Client: Which surface does this antibody Fv cover on its target, a PUB domain-containing protein from Araneidae?

The target sequence is: MLDKQSLCRYMGDLISGNDSKVSRTAIETLLTIHRNILYNEKDVHFRAINPDNPNFNEKVWSVVPARMFMKKCGWVPAHNRIFFNSDEALVDIIEILLQYR

The starting design is: VH: EVQLVESGGGVVQPGRSLRLSCAASGFDSSKFDMHWVRQAPGRGLEWVAVINPDGSEKHYVDSVKGRFTISRDNSKNTLYLQMNSLRAEDTAVYFCASYSKRGVKLKYYWGQGTLVTVSS VL: DIQMTQSPSSLSASVGDRVTITCRASQSVNAYLNWYQQKPGKAPNLLIFAYELLFSGVPSRFSGSGSGTEFTLTISSLQPEDFAAYYCLQYFNYPWTFGQGTRLEIK

A model of the two together, with the target as the first chain:
Amino acid sequence: MLDKQSLCRYMGDLISGNDSKVSRTAIETLLTIHRNILYNEKDVHFRAINPDNPNFNEKVWSVVPARMFMKKCGWVPAHNRIFFNSDEALVDIIEILLQYR
Amino acid sequence: EVQLVESGGGVVQPGRSLRLSCAASGFDSSKFDMHWVRQAPGRGLEWVAVINPDGSEKHYVDSVKGRFTISRDNSKNTLYLQMNSLRAEDTAVYFCASYSKRGVKLKYYWGQGTLVTVSS
Amino acid sequence: DIQMTQSPSSLSASVGDRVTITCRASQSVNAYLNWYQQKPGKAPNLLIFAYELLFSGVPSRFSGSGSGTEFTLTISSLQPEDFAAYYCLQYFNYPWTFGQGTRLEIK
Repeated sequence: MLDKQSLCRYMGDLISGNDSKVSRTAIETLLTIHRNILYNEKDVHFRAINPDNPNFNEKVWSVVPARMFMKKCGWVPAHNRIFFNSDEALVDIIEILLQYR
Repeated sequence: EVQLVESGGGVVQPGRSLRLSCAASGFDSSKFDMHWVRQAPGRGLEWVAVINPDGSEKHYVDSVKGRFTISRDNSKNTLYLQMNSLRAEDTAVYFCASYSKRGVKLKYYWGQGTLVTVSS
Repeated sequence: DIQMTQSPSSLSASVGDRVTITCRASQSVNAYLNWYQQKPGKAPNLLIFAYELLFSGVPSRFSGSGSGTEFTLTISSLQPEDFAAYYCLQYFNYPWTFGQGTRLEIK
């Protein structure tokens, strides 16, 4: 079951703890990631991310509240990647992100 | 093929009761929030009630509280609306609708409605 | 209860026109707003959920924007099949509430 309260808290922390350019970039990147899964359900490519990818790391993974948001959404590490398999939560995740856009 | 089919509508006098049914086929409705939405002739849509998958949570629009009861029988894949103490303003086409945000796809289904007419 | 007010109540337009329909909430509904299309004698069809997300199978000429208390449905180039009634719905709090509807008619 998705902990929406913690997700909203992380979005609040993201916004209050960073300048608006950093928080906006993180939120838009998170939206893109989850919308890609929603609209491409059969393509497992969208469910795996290398957190050392420079673009993703700079925009999301190195930004502590955004990383914590992803972990709480159900992104789990394996080897050198993170994976998403919590399909029942996907629309709720997107709705929360849109709330803070 | 996914279908929601409402039944039980008809013409009744004020103060009487009706029970509407909504039979689901082509999918397992037991995983969905189920809703009743009504539309008076020539008027807009009005949300009436919802019931969650296990029936533990129900909500109603104020105008029907105490008179209408939403229920479900998941073994029959069927949704019900018990309408007591009917009034003229309850006259409408009643739609059942299913709504789920679970999984990678939104699942939104509507029936075609059943007409309830409350008149002397 | 959250009141949803649509404008305009009716609109005449020609095929190919760009149209916008606005929905205002009496208090914030965050992102929890749907748009529906309804043709006479038919059940409503979902067009947009979460104010901007296109539902599966809906043509890309439909788009949604806004946030909080003010939301807009846009049809970028009207097609003959788009002449219908349109409703917004807030699903932030119970009771869920629809706007009063907008009738889009052919000019």

Consultant: It covers a mostly helical patch. Asp87, Asp92, Glu95 and the loop residue Glu41 are acidic, Val91, Ile94 and Leu98 hydrophobic, and Arg35 and Arg101 basic. All structures and binding effects here are predicted rather than measured. Numbering runs sequentially along each chain. Antibody residues are marked heavy or light, and unmarked ones are the target's.

Client: What happens with light Glu52Leu and light Leu53Phe together?

Consultant: Predicted affinity decreases sharply. Light Glu52 forms salt bridges with Arg35 and Arg101, while light Leu53 rests against Arg35, Ile94 and Leu98. The mutant has no reliable pose. Lost charge pairing or added bulk could be responsible.

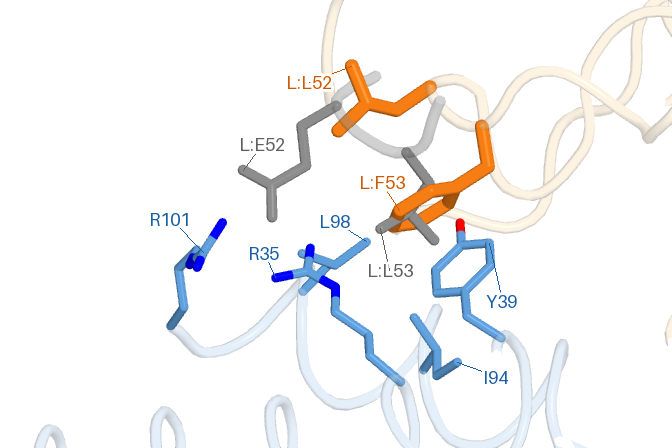
Light Glu52Leu and Leu53Phe, with old side chains gray, new ones orange, and target residues including Arg35, Leu98 and Arg101 blue. Only one of the repeated predictions is pictured each time, with dashes for its possible hydrogen bonds; the text goes by what most predictions agree on, which may be fewer bonds.

Client: And light Tyr32Lys?

Consultant: It is predicted to be advantageous and becomes the working design. In CDR-L1, tyrosine only leans on Glu95, whereas lysine forms a salt bridge with it. That probably outweighs losing the hydrogen bond from light Asn30 to Gln99.

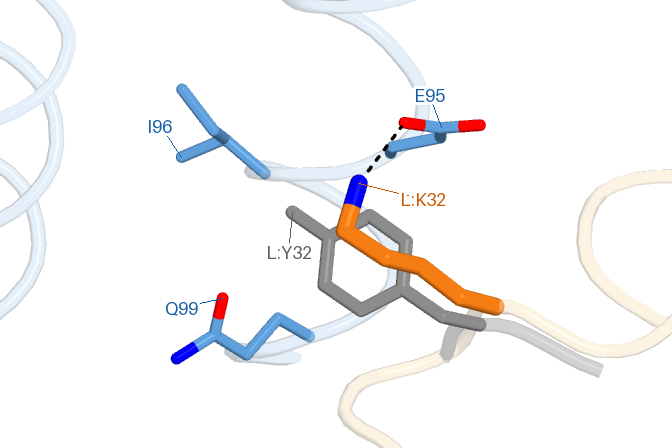
Light Tyr32Lys with target Glu95, Ile96 and Gln99.

Client: What about heavy Met34Arg with heavy Val104Ser?

Consultant: The pair is predicted to be tolerated, without gain, and is not kept. Heavy position 34 has no stable target contact either way. In CDR-H3, serine keeps valine's packing against Glu41 and Asp87 and adds a hydrogen bond to Glu41, perhaps merely replacing one to water.

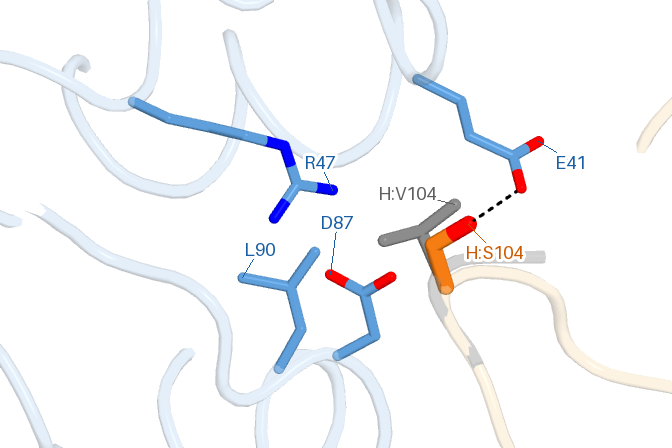
Heavy Val104Ser with target Glu41, Asp87 and Leu90.

Client: How does heavy Tyr108Asn with light Lys32Ser fare?

Consultant: By the model, this mutant is less likely to bind than the working design. The short, neutral serine gives up the salt bridge to Glu95, a plausible cause. Neither residue at heavy position 108 steadily touches the target, though an indirect effect remains possible.

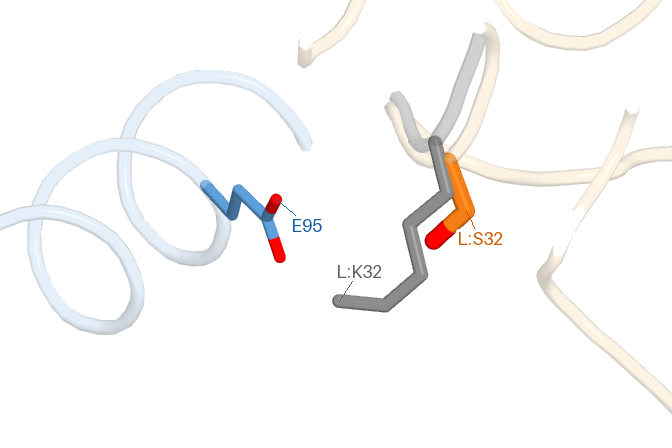
Light Lys32Ser with target Glu95.

Client: What does light Glu52Trp do?

Consultant: It is predicted to destabilize the complex severely, and no dependable pose emerges. Tryptophan is bulky and cannot replace glutamate's salt bridges to Arg35 and Arg101, which suggests that this CDR-L2 position needs its charge, its smaller size, or both.

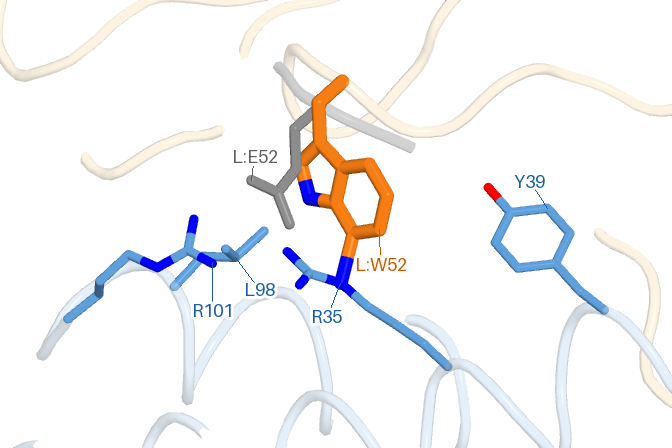
Light Glu52Trp with target Arg35, Leu98 and Arg101.

Client: And light Ala50Leu, in the same loop?

Consultant: Predicted affinity decreases, so alanine stays. It only grazes Glu95 and Leu98. Leucine presses against Glu95, but light Tyr91 loses its hydrogen bond and packing there, and heavy Lys101 comes off Val91. The larger side chain seems to crowd its neighbors.

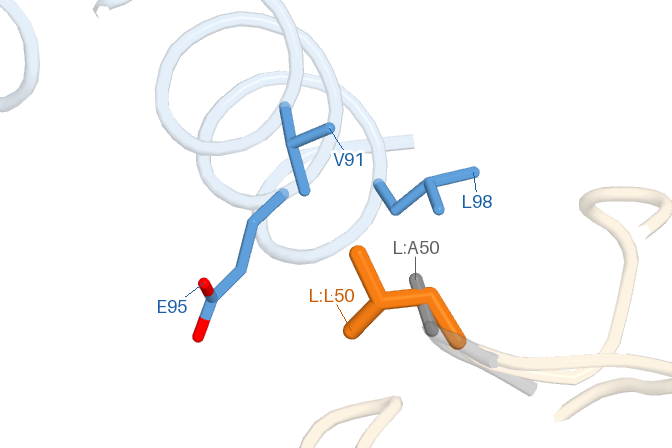
Light Ala50Leu with target Val91, Glu95 and Leu98.

Client: What comes of light Asn30Gly with light Leu54Pro?

Consultant: Predicted affinity increases, and both enter the working design. Glycine gives up most of asparagine's contact with Gln99, proline retains the backbone hydrogen bond to Tyr39, and light Ala31 now reaches Glu95. Glycine may let CDR-L1 settle, or proline may stiffen CDR-L2, but neither can be credited alone.

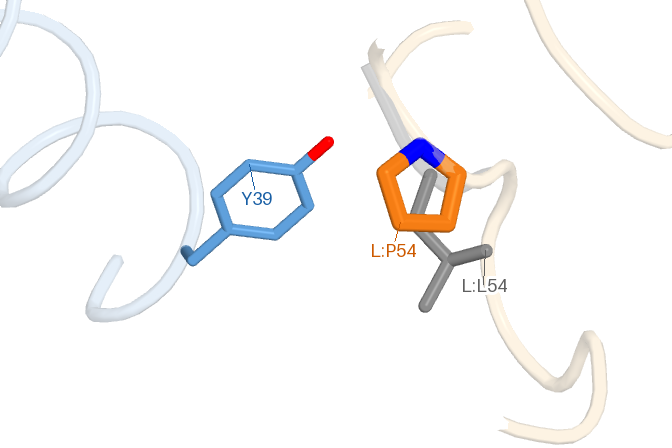
Light Leu54Pro with target Tyr39.

Client: How about heavy Gly103Phe with heavy Val104Gly?

Consultant: Together they are predicted to stabilize the complex, and both are carried forward. Phenylalanine, like the glycine it replaces, only brushes Asp87. At heavy position 104, valine's packing against Glu41, Asp87 and Leu90 gives way to a backbone-to-backbone hydrogen bond with Asp87. Light Phe49 leaves Val91, but heavy Arg102 gains a salt bridge to Asp92 and a hydrogen bond to Glu88's backbone. The benefit may come from a reshaped loop.

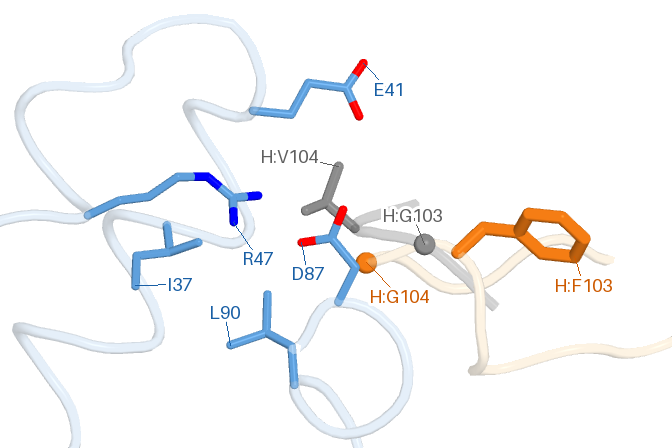
Heavy Gly103Phe and Val104Gly with target Glu41, Asp87 and Leu90.

Client: What about heavy Arg102Ser with light Tyr91Phe?

Consultant: That mutant is predicted to be very damaging. Serine loses arginine's bonds to Asp92 and Glu88. In CDR-L3, phenylalanine still lies against Glu95 but lacks the hydroxyl that bonded to it. New packing on Val91 and Ile94 apparently cannot compensate, and either mutation could dominate.

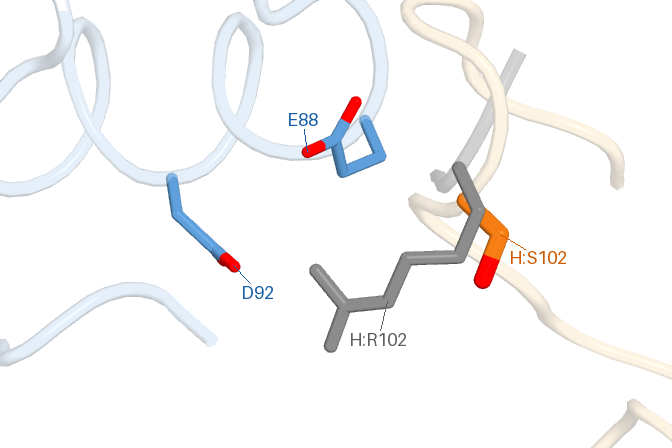
Heavy Arg102Ser with target Glu88 and Asp92.

Client: And restoring valine with heavy Gly104Val?

Consultant: Binding becomes less likely, by the model, so glycine stays. Valine touches Leu38, but the backbone bond to Asp87 disappears, along with heavy Arg102's hold on Glu88 and Asp92. Glycine's flexibility probably lets this version of the loop place that arginine.

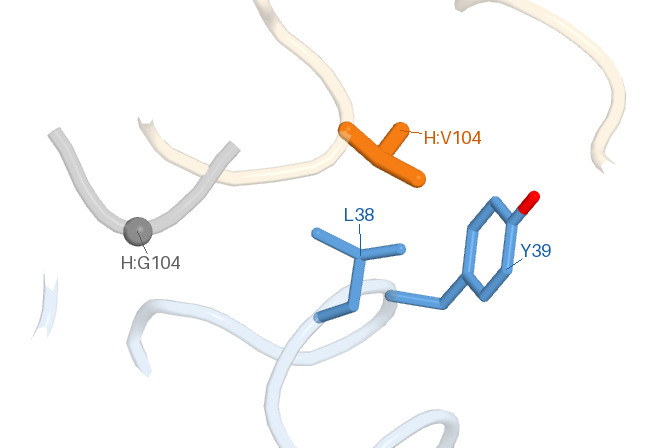
Heavy Gly104Val with target Leu38 and Tyr39, the old binder laid onto the new pose.

Client: What does light Leu53Lys give?

Consultant: A large decrease in predicted affinity. Leucine sits against Arg35 and Leu98, while the mutant cannot be placed with confidence. A positive charge beside an arginine and a hydrophobic patch is presumably a poor match.

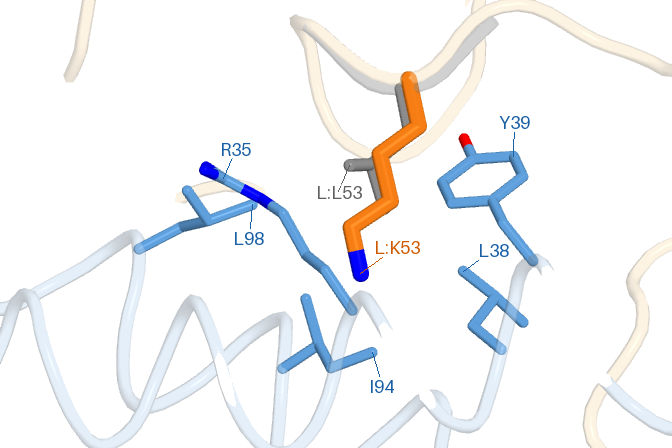
Light Leu53Lys with target Arg35, Ile94 and Leu98, the mutant laid onto the earlier design's pose.

Client: And light Tyr51Met?

Consultant: It is predicted to be tolerated, and the working design is unchanged. Methionine covers Leu98 as tyrosine does, while light Leu53 shifts from Leu98 to Ile94. Nonpolar contact seems sufficient here, with or without a ring.

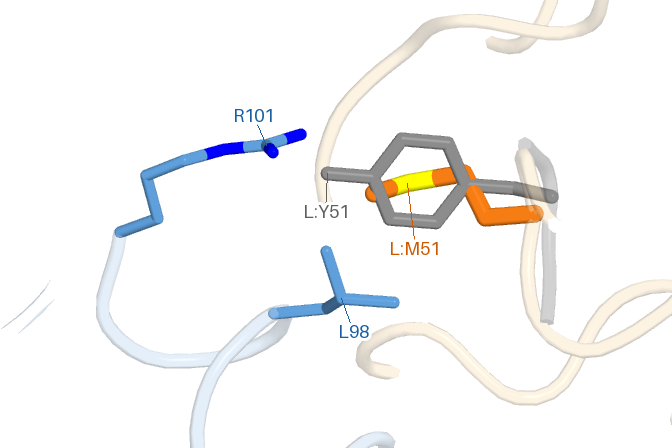
Light Tyr51Met with target Leu98 and Arg101.

Client: How does heavy Lys101Asn compare?

Consultant: Predicted affinity is about level, and lysine is retained. Asparagine keeps the Val91 contact but trades salt bridges with Asp92 and Glu95 for a hydrogen bond to Asp92. It also removes a positive charge near Lys4, which may offset the loss.

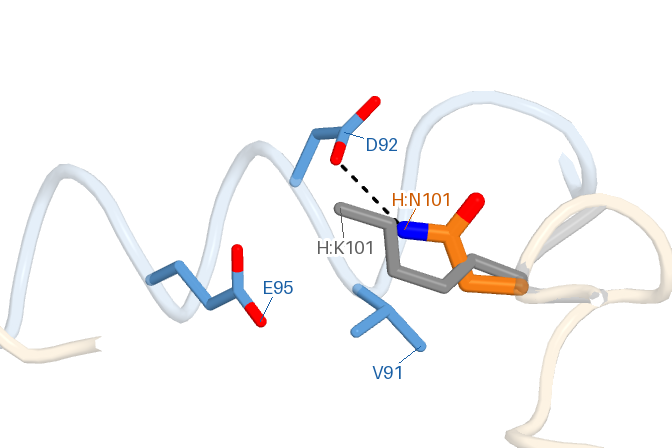
Heavy Lys101Asn with target Val91, Asp92 and Glu95.

Client: What about light Ala31Leu with light Pro54Thr?

Consultant: The model makes this mutant far less likely to bind, with no trustworthy pose. Alanine fits against Glu95 and Leu98, where leucine may be too large. Replacing proline could also disturb the backbone bond to Tyr39, and the two effects cannot be separated.

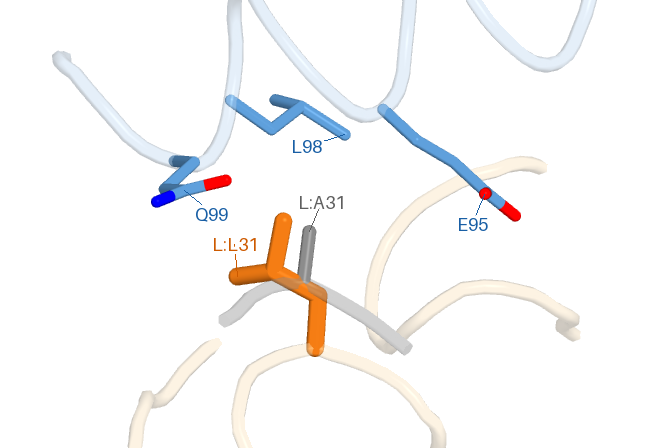
Light Ala31Leu with target Glu95, Leu98 and Gln99.

Client: And light Tyr91Ser?

Consultant: This mutation is predicted to be tolerated, but is not adopted. Serine loses tyrosine's hydrogen bond and packing with Glu95, and light Lys32 stops packing there too. The contacts do not explain why this costs so little. It hints that the earlier pair containing light Tyr91Phe suffers mainly from losing heavy Arg102.

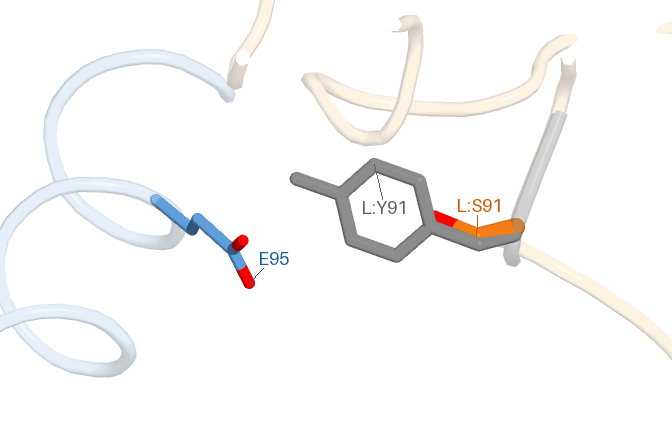
Light Tyr91Ser with target Glu95.

Client: Which design comes out best overall?

Consultant: The one carrying light Asn30Gly, Tyr32Lys and Leu54Pro with heavy Gly103Phe and Val104Gly. Its predicted affinity is far above the starting design's, and its interface is modelled with confidence.

Its sequence is: VH: EVQLVESGGGVVQPGRSLRLSCAASGFDSSKFDMHWVRQAPGRGLEWVAVINPDGSEKHYVDSVKGRFTISRDNSKNTLYLQMNSLRAEDTAVYFCASYSKRFGKLKYYWGQGTLVTVSS VL: DIQMTQSPSSLSASVGDRVTITCRASQSVGAKLNWYQQKPGKAPNLLIFAYELPFSGVPSRFSGSGSGTEFTLTISSLQPEDFAAYYCLQYFNYPWTFGQGTRLEIK

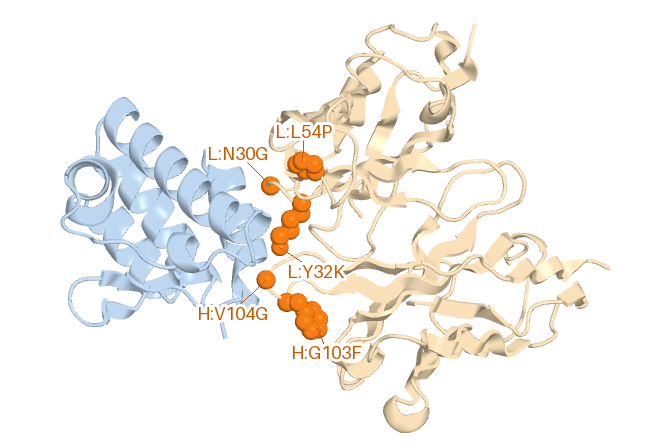
The whole final complex, with the target pale blue, the binder pale orange, and side chains that differ from the start as orange spheres.

Client: So what does this target want from a binder?

Consultant: At Arg35, Arg101 and Leu98, the predictions favor acidic light Glu52 beside hydrophobic light Leu53, with the backbone of light position 54 bonded to Tyr39. Along the acidic stretch they favor positive charge: heavy Arg102 at Glu88 and Asp92, supported by heavy Gly104 bonding to Asp87, and light Lys32 at Glu95, although that contact ends up as packing rather than a salt bridge.

There is latitude for methionine at light 51, serine at light 91 or asparagine at heavy 101. The predictions argue against hydrophobic replacements at light 52, lysine at light 53 and extra bulk at light 50. Less certainly, since the evidence comes from paired mutations, they also favor keeping light 31 small and avoiding serine at light 32 or heavy 102.